# Tuning a minibinder against gamma-soluble NSF attachment protein

The target is gamma-soluble NSF attachment protein from Rhabditida, identified by orthology to a human protein.

Target sequence, possibly a single domain: MQEPGRVCQLTTALVLVQLARGDSVAAMKSFQNSFRCEGFEHSEEARTCNALISTFESGDNKAFQEVLQRPILRTMDNEYLRLMKKLKVEDELKSSEHVGGGAEFVNQEGEEEDEDEDLK

Starting binder sequence: SSYKMKLLIKAAAIRLAQNLRDLMAHLGSKRSVRKAKRLIKELRKNGVSEKSMKRIERLHARAVQIVAAQ

In silico complex, binder last:
């Protein structure tokens, strides 16, 4: 069992959560901070994370959906898979009259949601 | 859409916190502890619940102590 492989999996999951919140800047920072993990920079996981972020930032939902179908992402835990099924990019539809704030999910705080799930 | 997506994000964040917690048990070096700390910092910045983050930070602190005792 390789420590870099475990870090890579957690990095990819974090990137997915960040993109789902609409924060590609944070996703890129998370990816870059993990890039220095031994073995990560040459891994398929790193290439896939980079592709997720770049297709998200470019507004190319077709390409983004193609990245989400890569086999390496299909081995992730069910919670991530369910998120990925709903995850999409705002396309050219927002090129001029954007979504009105840049962050679609900024209208709520996360603390109210953490009591429903058991991490204990 | 917004409500369903929030639920999916929360479920994924909780699973990520659980996996990060499990990673703490496998940290065997100062390098791995430092890398895990960076993941914790990024997860906290992205709105994962305070309760989950405090638990993960507690486990990370324990891992730091174990590694330092080697």
């Amino acid at each position: 069992m390789q420590e870099p492989g475990r870090v890579c999996q957690l990095t990819t999951a974090l990137v997915l959560v960040q993109l789902a919140r609409g924060d590609s800047v944070a996703a890129m920072k998370s990816f870059q901070n993990s890039f220095r993990c031994e073995g990560f920079e040459h891994s398929e996981e790193a290439r896939t994370c980079n592709a997720l972020i770049s297709t998200f930032e470019s507004g190319d939902n077709k390409a983004f959906q193609e990245v989400l179908q890569r086999p390496i992402l299909r081995t992730m835990d069910n919670e991530y898979l369910r998120l990925m099924k709903k995850l999409k990019v705002e396309d050219e539809l927002k090129s001029s009259e954007h979504v009105g704030g840049g962050a679609e999910f900024v209208n709520q705080e996360g603390e109210e949601e953490d009591e429903d799930e058991d991490l204990k | 859409s917004s409500y369903k997506m929030k639920l999916l994000i929360k479920a994924a964040a909780i699973r990520l916190a659980q996996n990060l917690r499990d990673l703490m048990a496998h940290l065997g070096s100062k390098r791995s502890v430092r890398k895990a700390k960076r993941l914790i910092k990024e997860l906290r910045k992205n709105g994962v619940s305070e309760k989950s983050m405090k638990r993960i930070e507690r486990l990370h602190a324990r891992a730091v102590q174990i590694v330092a005792a080697q």

All structures here are computer models, and every effect on binding is predicted from them rather than measured.

Mutant 1. What does L8A+N19Q, in the binder's first helix, do to the starting design? Result: a predicted gain. The smaller A8 keeps target L83 and K86 but gives up R82. Q19, one carbon longer than asparagine, still rests on target L10 and hydrogen-bonds to Y80, while losing the bond to D77. The binder shifts, its N46 gains a hydrogen bond to target R21, and its R15 stops packing against target D77. The benefit may lie in this repositioning, though neither substitution can take sole credit. Both carry forward in the best design so far.

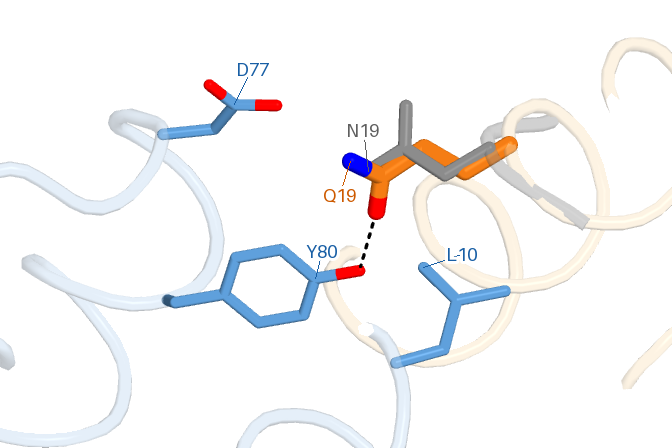
N19Q beside target L10, D77 and Y80, with the old side chain gray, the new one orange and target residues blue. These views use one predicted model apiece and draw its polar contacts as dashes; the text counts only contacts that most of the models share.

Mutant 2. How does L23F+E42V fare on that new background? Result: a predicted loss. In helix 1, F23 keeps target R6 and trades V7 for E3 and L10. In helix 2, V42 still meets target L14 but cannot make glutamate's hydrogen bond to Q18. As the binder moves, its Q19 leaves target L10 and its K35 leaves target V7. Either the bulky ring or the missing bond could be responsible.

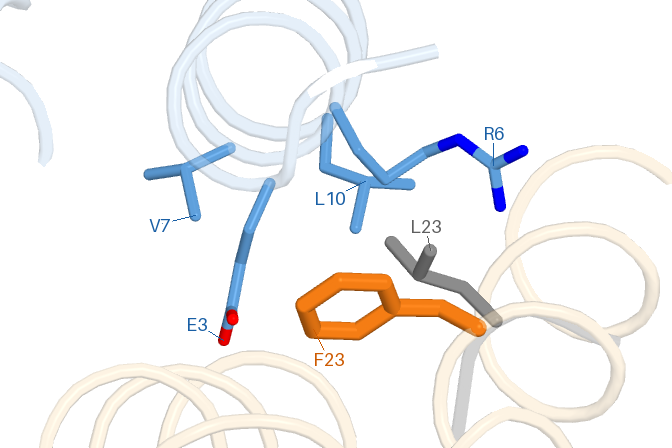
L23F with target E3, R6, V7 and L10, the old binder overlaid on the new pose.

Mutant 3. What happens when two alanines grow, in A11L+A36I? Result: the predicted loss is large. Binder A11 in helix 1 only grazes target E79, and binder A36 in helix 2 only grazes target V7. The mutant cannot be placed reliably on the target, so its contacts are unknown. A greasy leucine beside an acidic residue is one possible mismatch.

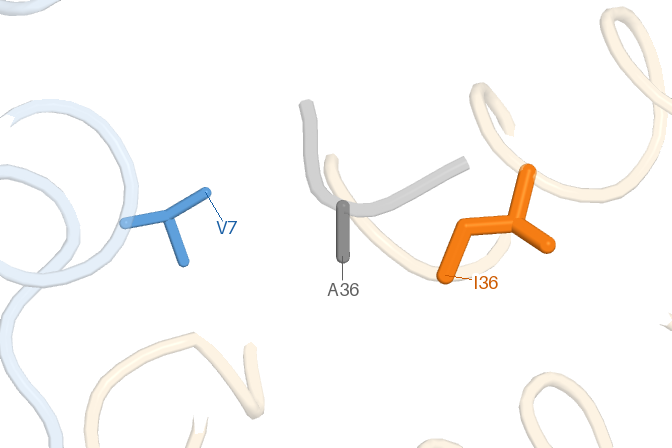
A36I near target V7, overlaid on the earlier pose.

Mutant 4. What about K4M+L27H, at opposite ends of helix 1? Result: a large predicted loss. Beforehand, binder K4 brushes target K86 and binder L27 brushes target V7. Removing a positive charge near another lysine sounds helpful, yet paired with the more polar histidine it leaves no dependable binding arrangement. Such faint contacts do not explain the outcome.

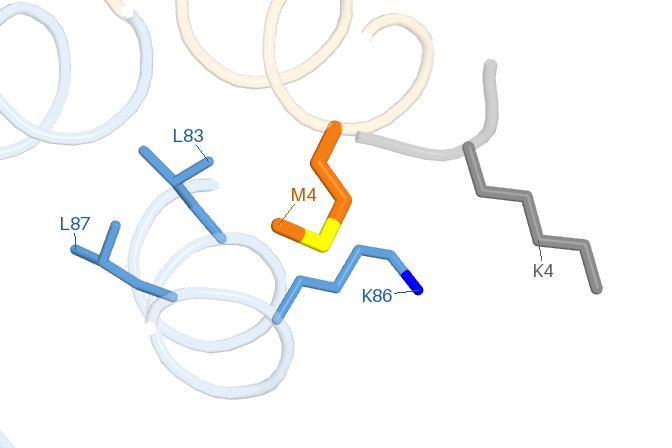
K4M near target L83, K86 and L87, overlaid on the earlier pose.

Mutant 5. How does helix 1 respond to K4I+L16Y? Result: with a large predicted loss. While binder K4 is peripheral, L16 lies against target L10, A13 and L14 and makes a backbone hydrogen bond to target Y80. Tyrosine's ring and hydroxyl may fit this nonpolar patch poorly, but there is no trustworthy model of the complex, and I4 could also contribute.

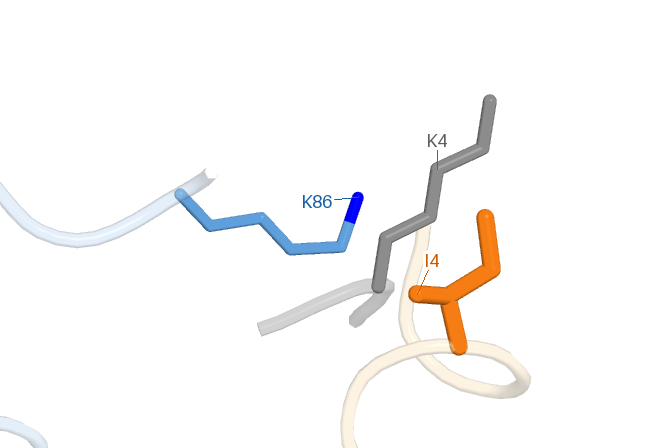
K4I beside target K86, shown on the earlier pose.

Mutant 6. What comes of R15K+E42I? Result: a large loss is predicted. Binder R15, in helix 1, forms a salt bridge with target D77 and leans on E79 and Y80. Lysine keeps the charge but lacks arginine's reach and flat, hydrogen-bonding tip. Isoleucine, meanwhile, cannot reproduce binder E42's bond to target Q18. Disturbing both polar links may be why no clear docking position emerges.

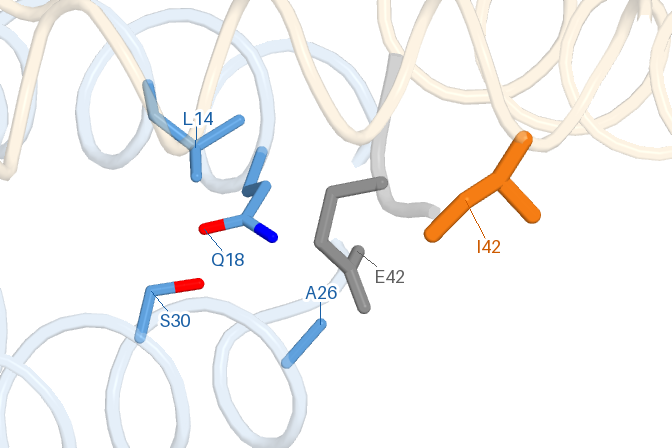
E42I among target L14, Q18, A26 and S30, shown on the earlier pose.

Mutant 7. Where does A11M+E42K lead? Result: to a large predicted loss. Methionine adds bulk where binder A11 skims target E79, and lysine reverses the charge of the binder residue that meets target L14 and Q18. Crowding or altered polar pairing could be at fault, but the mutant's placement is too uncertain to tell.

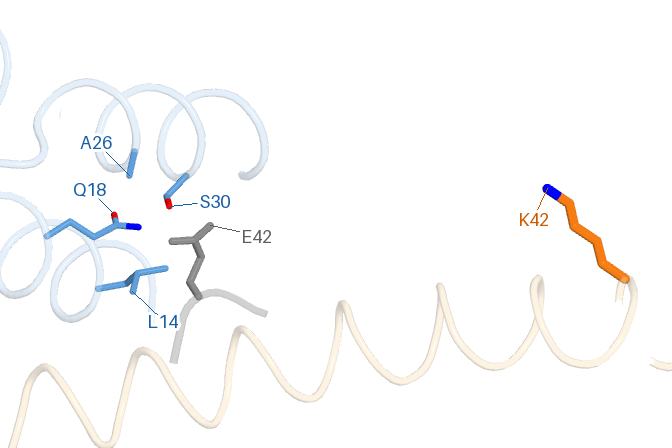
E42K among target L14, Q18, A26 and S30, overlaid on the earlier pose.

Mutant 8. What is the effect of R15K+Q19V, one helical turn apart? Result: a large predicted loss. Both original binder residues engage target Y80, R15 by packing and Q19 by a hydrogen bond. Valine's side chain cannot make that bond and is less suited to a helix. No reliable complex emerges, possibly because the polar network around target D77 and Y80 is disturbed twice over.

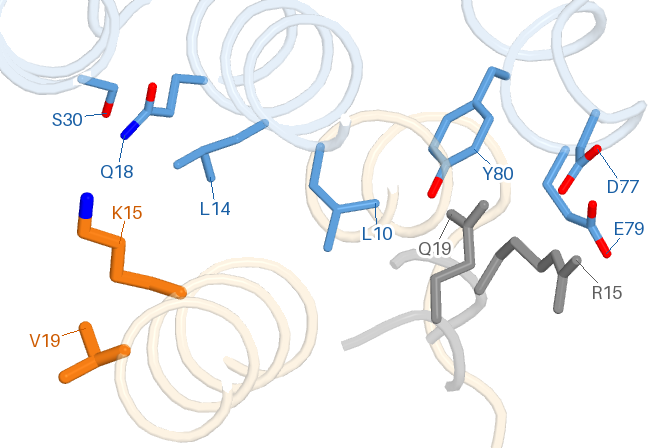
R15K+Q19V on the earlier pose, with target residues including L10, D77, E79 and Y80.

Mutant 9. And A12S+R15K? Result: here too the predicted loss is large. Serine puts a hydroxyl where binder A12's methyl group meets target Y80, and the binder's position becomes uncertain. All three mutants containing R15K fare this badly, which suggests that arginine matters opposite target D77, although each carries a second substitution.

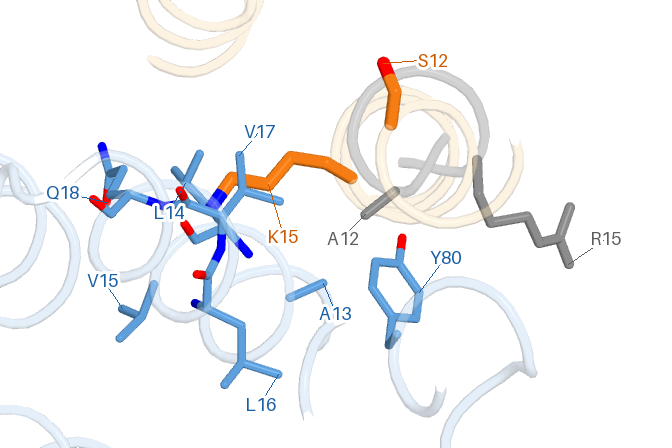
A12S+R15K on the earlier pose, with target residues including A13, L14, V17 and Y80.

Mutant 10. What does L16Y+K45A change? Result: a predicted loss. Y16 retains target L10, L14 and the backbone bond to Y80, but loses A13. In helix 2, A45 gives up lysine's glancing contact with target R21. Nearby, binder L39 leaves target L10 and L14, and binder R38 moves from target N33 to R36. Together with mutant 5, this suggests that leucine suits the patch better than tyrosine.

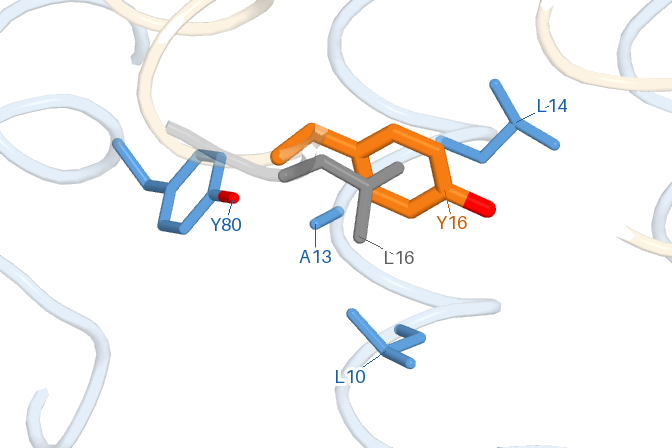
L16Y with target L10, A13, L14 and Y80, the old binder overlaid on the new pose.

Mutant 11. What if one side chain shrinks and another grows, as in I9V+L23F? Result: the pair brings a predicted loss. In helix 1, the shorter V9 keeps target R21 but no longer reaches A20. F23 adds target L10 to leucine's R6 and V7, yet the binder shifts and its K35 leaves target V7. The ring's extra contact apparently fails to offset the packing lost elsewhere.

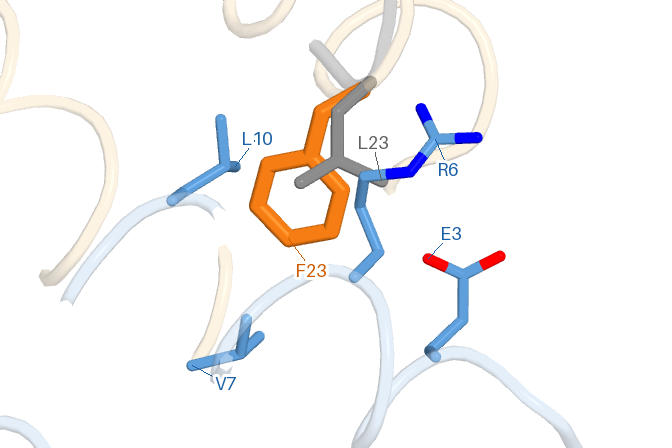
L23F beside target E3, R6, V7 and L10, the old binder superimposed on the new pose.

Mutant 12. How does L23F+I56L compare? Result: another predicted loss. Binder position 56, in helix 3, has no lasting target contact with either side chain. F23 keeps target R6 and V7 and adds E3 and L10, while binder S32 gains a hydrogen bond to target E3. These added contacts do not explain a loss. All three L23F mutants so far shift the binder, so the ring may impose a less favorable overall fit.

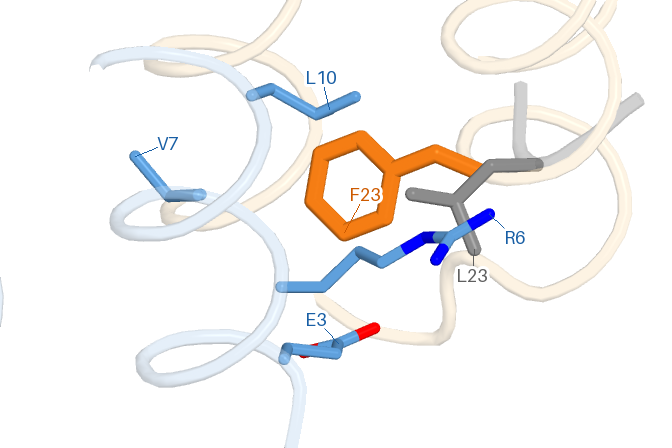
L23F among target E3, R6, V7 and L10, with the old binder laid over the new pose.

Mutant 13. What follows from L23E+S32V? Result: a large predicted loss. Binder L23 lies against target R6 and V7, while binder S32, in helix 2, skims target P4 and V7. Glutamate could in principle pair with the arginine, but no convincing arrangement appears. This spot may need leucine's nonpolar surface more than a charge, though V32 could share the blame.

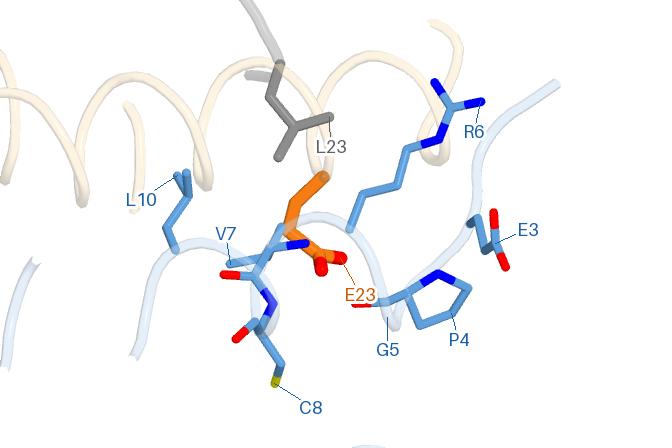
L23E on the earlier pose, with target residues including E3, R6, V7 and L10.

Mutant 14. How does A11P+L20T play out in helix 1? Result: the prediction is a large loss. Proline, replacing the alanine near target E79, lacks the backbone hydrogen that a helix relies on. Threonine is shorter and more polar than binder L20, which rests on target L10. A distorted helix or weaker packing could each account for the lack of a well-defined complex.

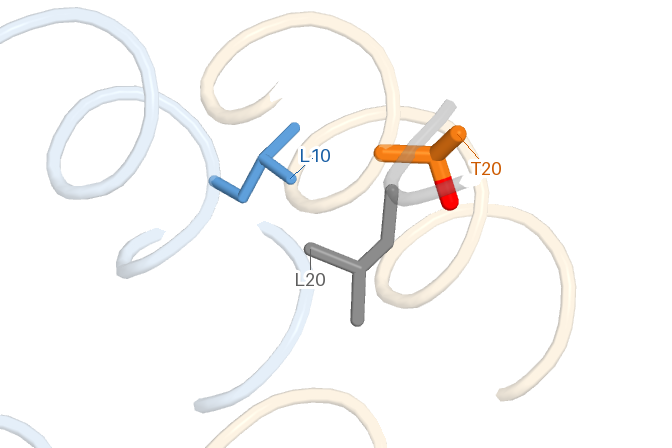
L20T beside target L10, overlaid on the earlier pose.

Mutant 15. What does A12W+R15I do? Result: a large predicted loss. Tryptophan is far bigger than binder A12, which sits against target Y80, and isoleucine cannot form binder R15's salt bridge to target D77. The mutant finds no reliable placement, plausibly because it crowds a close contact while removing a charge pair.

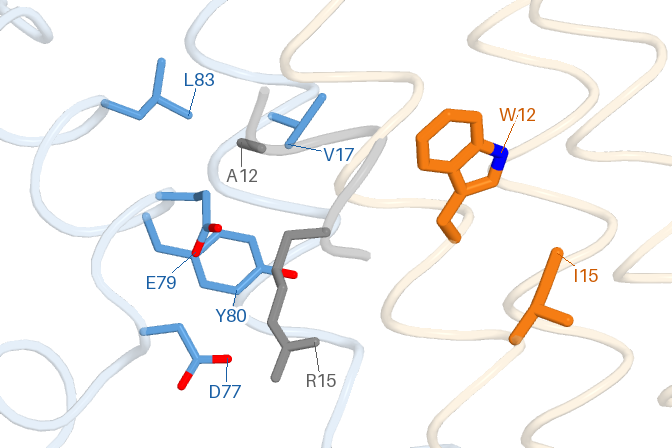
A12W+R15I with target V17, D77, E79, Y80 and L83, shown on the earlier pose.

Mutant 16. What happens with A36F+Q65E, in helices 2 and 3? Result: a large predicted gain. E65 rests against target R36, where glutamine had no lasting contact. Their opposite charges may help, although no salt bridge is modelled. F36 loses alanine's faint touch on target V7 and has no steady partner on the target, so any contribution may come through the binder's own packing. The binder shifts: its A12 meets target L83, L27 meets target E3 and V48 meets target R21, while its L23 and K35 leave target V7 and R38 leaves target N33. Neither substitution is tested alone, and both carry forward in the best design so far.

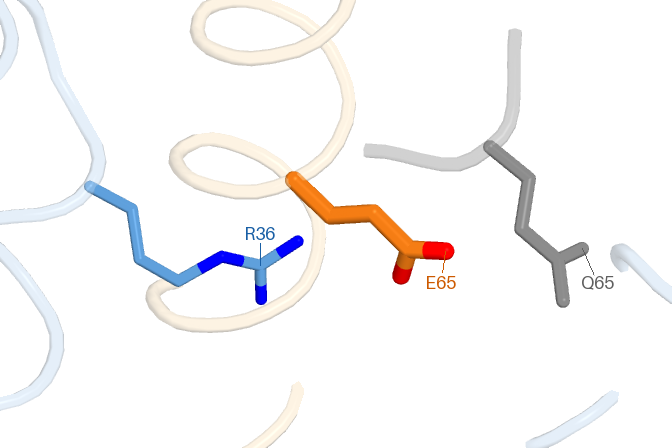
Q65E beside target R36, the old binder overlaid on the new pose.

Mutant 17. How does this updated design take L23F+V67P? Result: it suffers a large predicted loss. Binder L23 now meets target R6 and L10, and binder V67, at the end of helix 3, nestles against target E3, P4, V7 and C37. The mutant cannot be positioned with confidence. Proline may disrupt that last helical turn, but L23F also accompanies losses elsewhere.

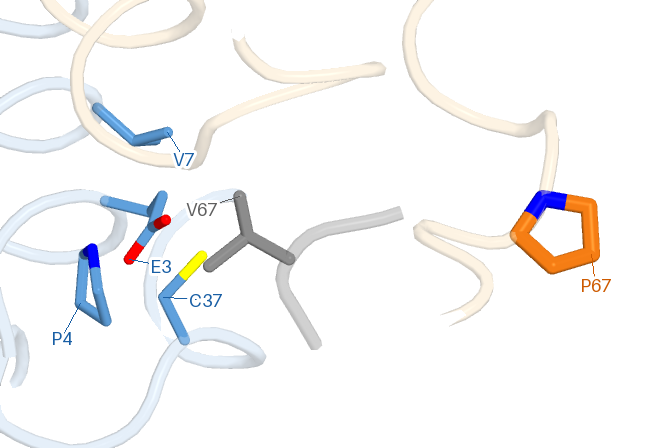
V67P with target E3, P4, V7 and C37, overlaid on the earlier pose.

Mutant 18. What do two charge reversals in helix 3, R55E+E65R, bring? Result: essentially no predicted change, and neither is kept. Binder position 55 has no lasting target contact either way. R65 only brushes target R36, while binder V64 picks up target V7. Unless these changes offset one another, a negative charge at binder position 65 seems unnecessary, which cautions against attributing mutant 16 to charge attraction alone.

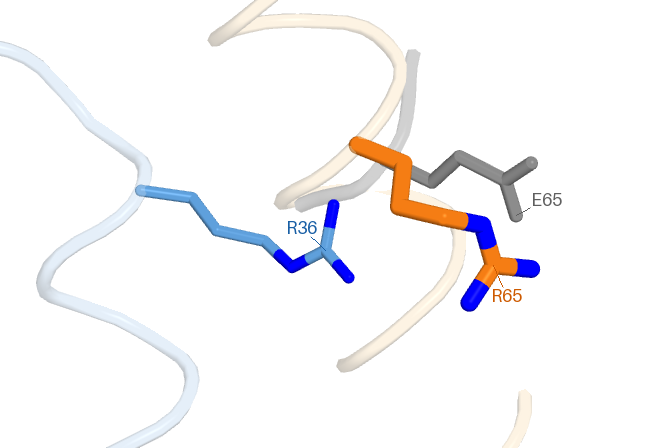
E65R beside target R36.

Mutant 19. What about A8L+K35R, which restores the starting leucine? Result: predicted binding stays about level, so the best design so far stands. L8 regains target R82 alongside L83 and K86, whereas R35 loses lysine's packing on target D114 and the hydrogen bond to its backbone. Binder V64 gains target S34, and binder A12 loses target L83. The effects may cancel, or both positions may tolerate these swaps.

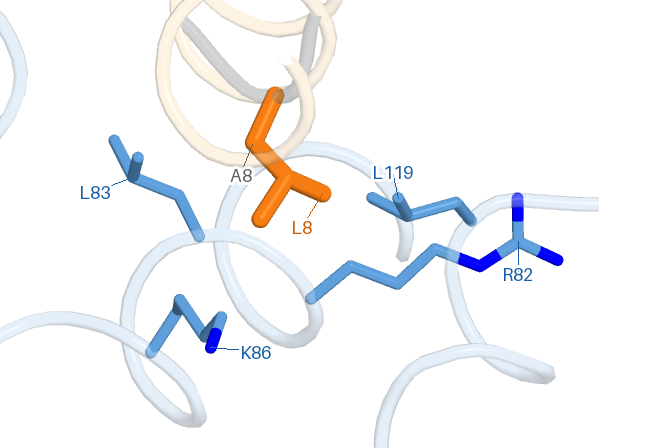
A8L with target R82, L83, K86 and L119, the old binder overlaid on the new pose.

The best design overall is mutant 16, which carries L8A+N19Q+A36F+Q65E and shows a large predicted gain over the start, with a confidently modelled interface.

Final binder sequence: SSYKMKLAIKAAAIRLAQQLRDLMAHLGSKRSVRKFKRLIKELRKNGVSEKSMKRIERLHARAVEIVAAQ

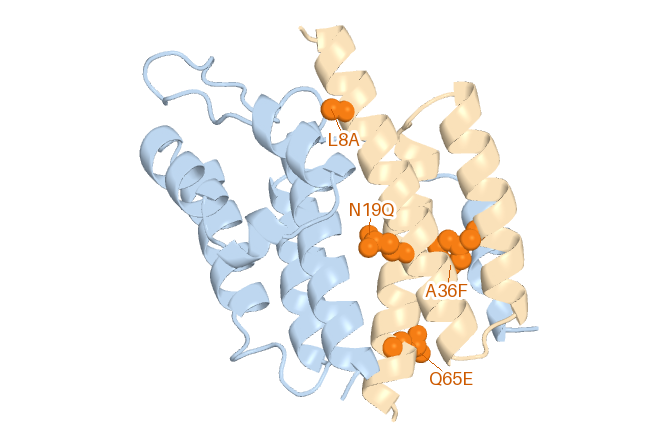
The whole final complex, with the target pale blue, the binder pale orange and side chains that differ from the start as orange spheres.

So what does this target want? Because substitutions always come in pairs, preferences at single positions are inferences. Along binder helix 1, the predictions favor aliphatic side chains: I9 against target A20 and R21, and leucines at 16, 20 and 23 around target L10. They also favor small alanines at binder 11 and 12, facing target E79, Y80 and L83. Arginine at binder 15 supplies the salt bridge to target D77, and glutamine at binder 19 the hydrogen bond to target Y80. Binder position 8 appears to accept alanine or leucine.

In the favored arrangement, reached with F36 and E65 together, helix 3 carries much of the remaining interface. Binder E50 and R58 form salt bridges with target R21 and E115, respectively, and binder E57 and H60 hydrogen-bond to target Q18 and T11. Nonpolar binder M53 covers target V17, while binder V64 and V67 gather around target C37. Most of these positions are untested by substitution.

The predictions argue against aromatic rings at binder 12, 16 and 23, replacing its R15, putting polar side chains in place of its L20 or L23, and introducing proline into its contacting helices. Mutants that change binder K4 or E42 also lose, though these are tried only in the earlier arrangement. Extra contacts alone are a poor guide, since the predictions seem to favor side chains that let the whole binder sit well.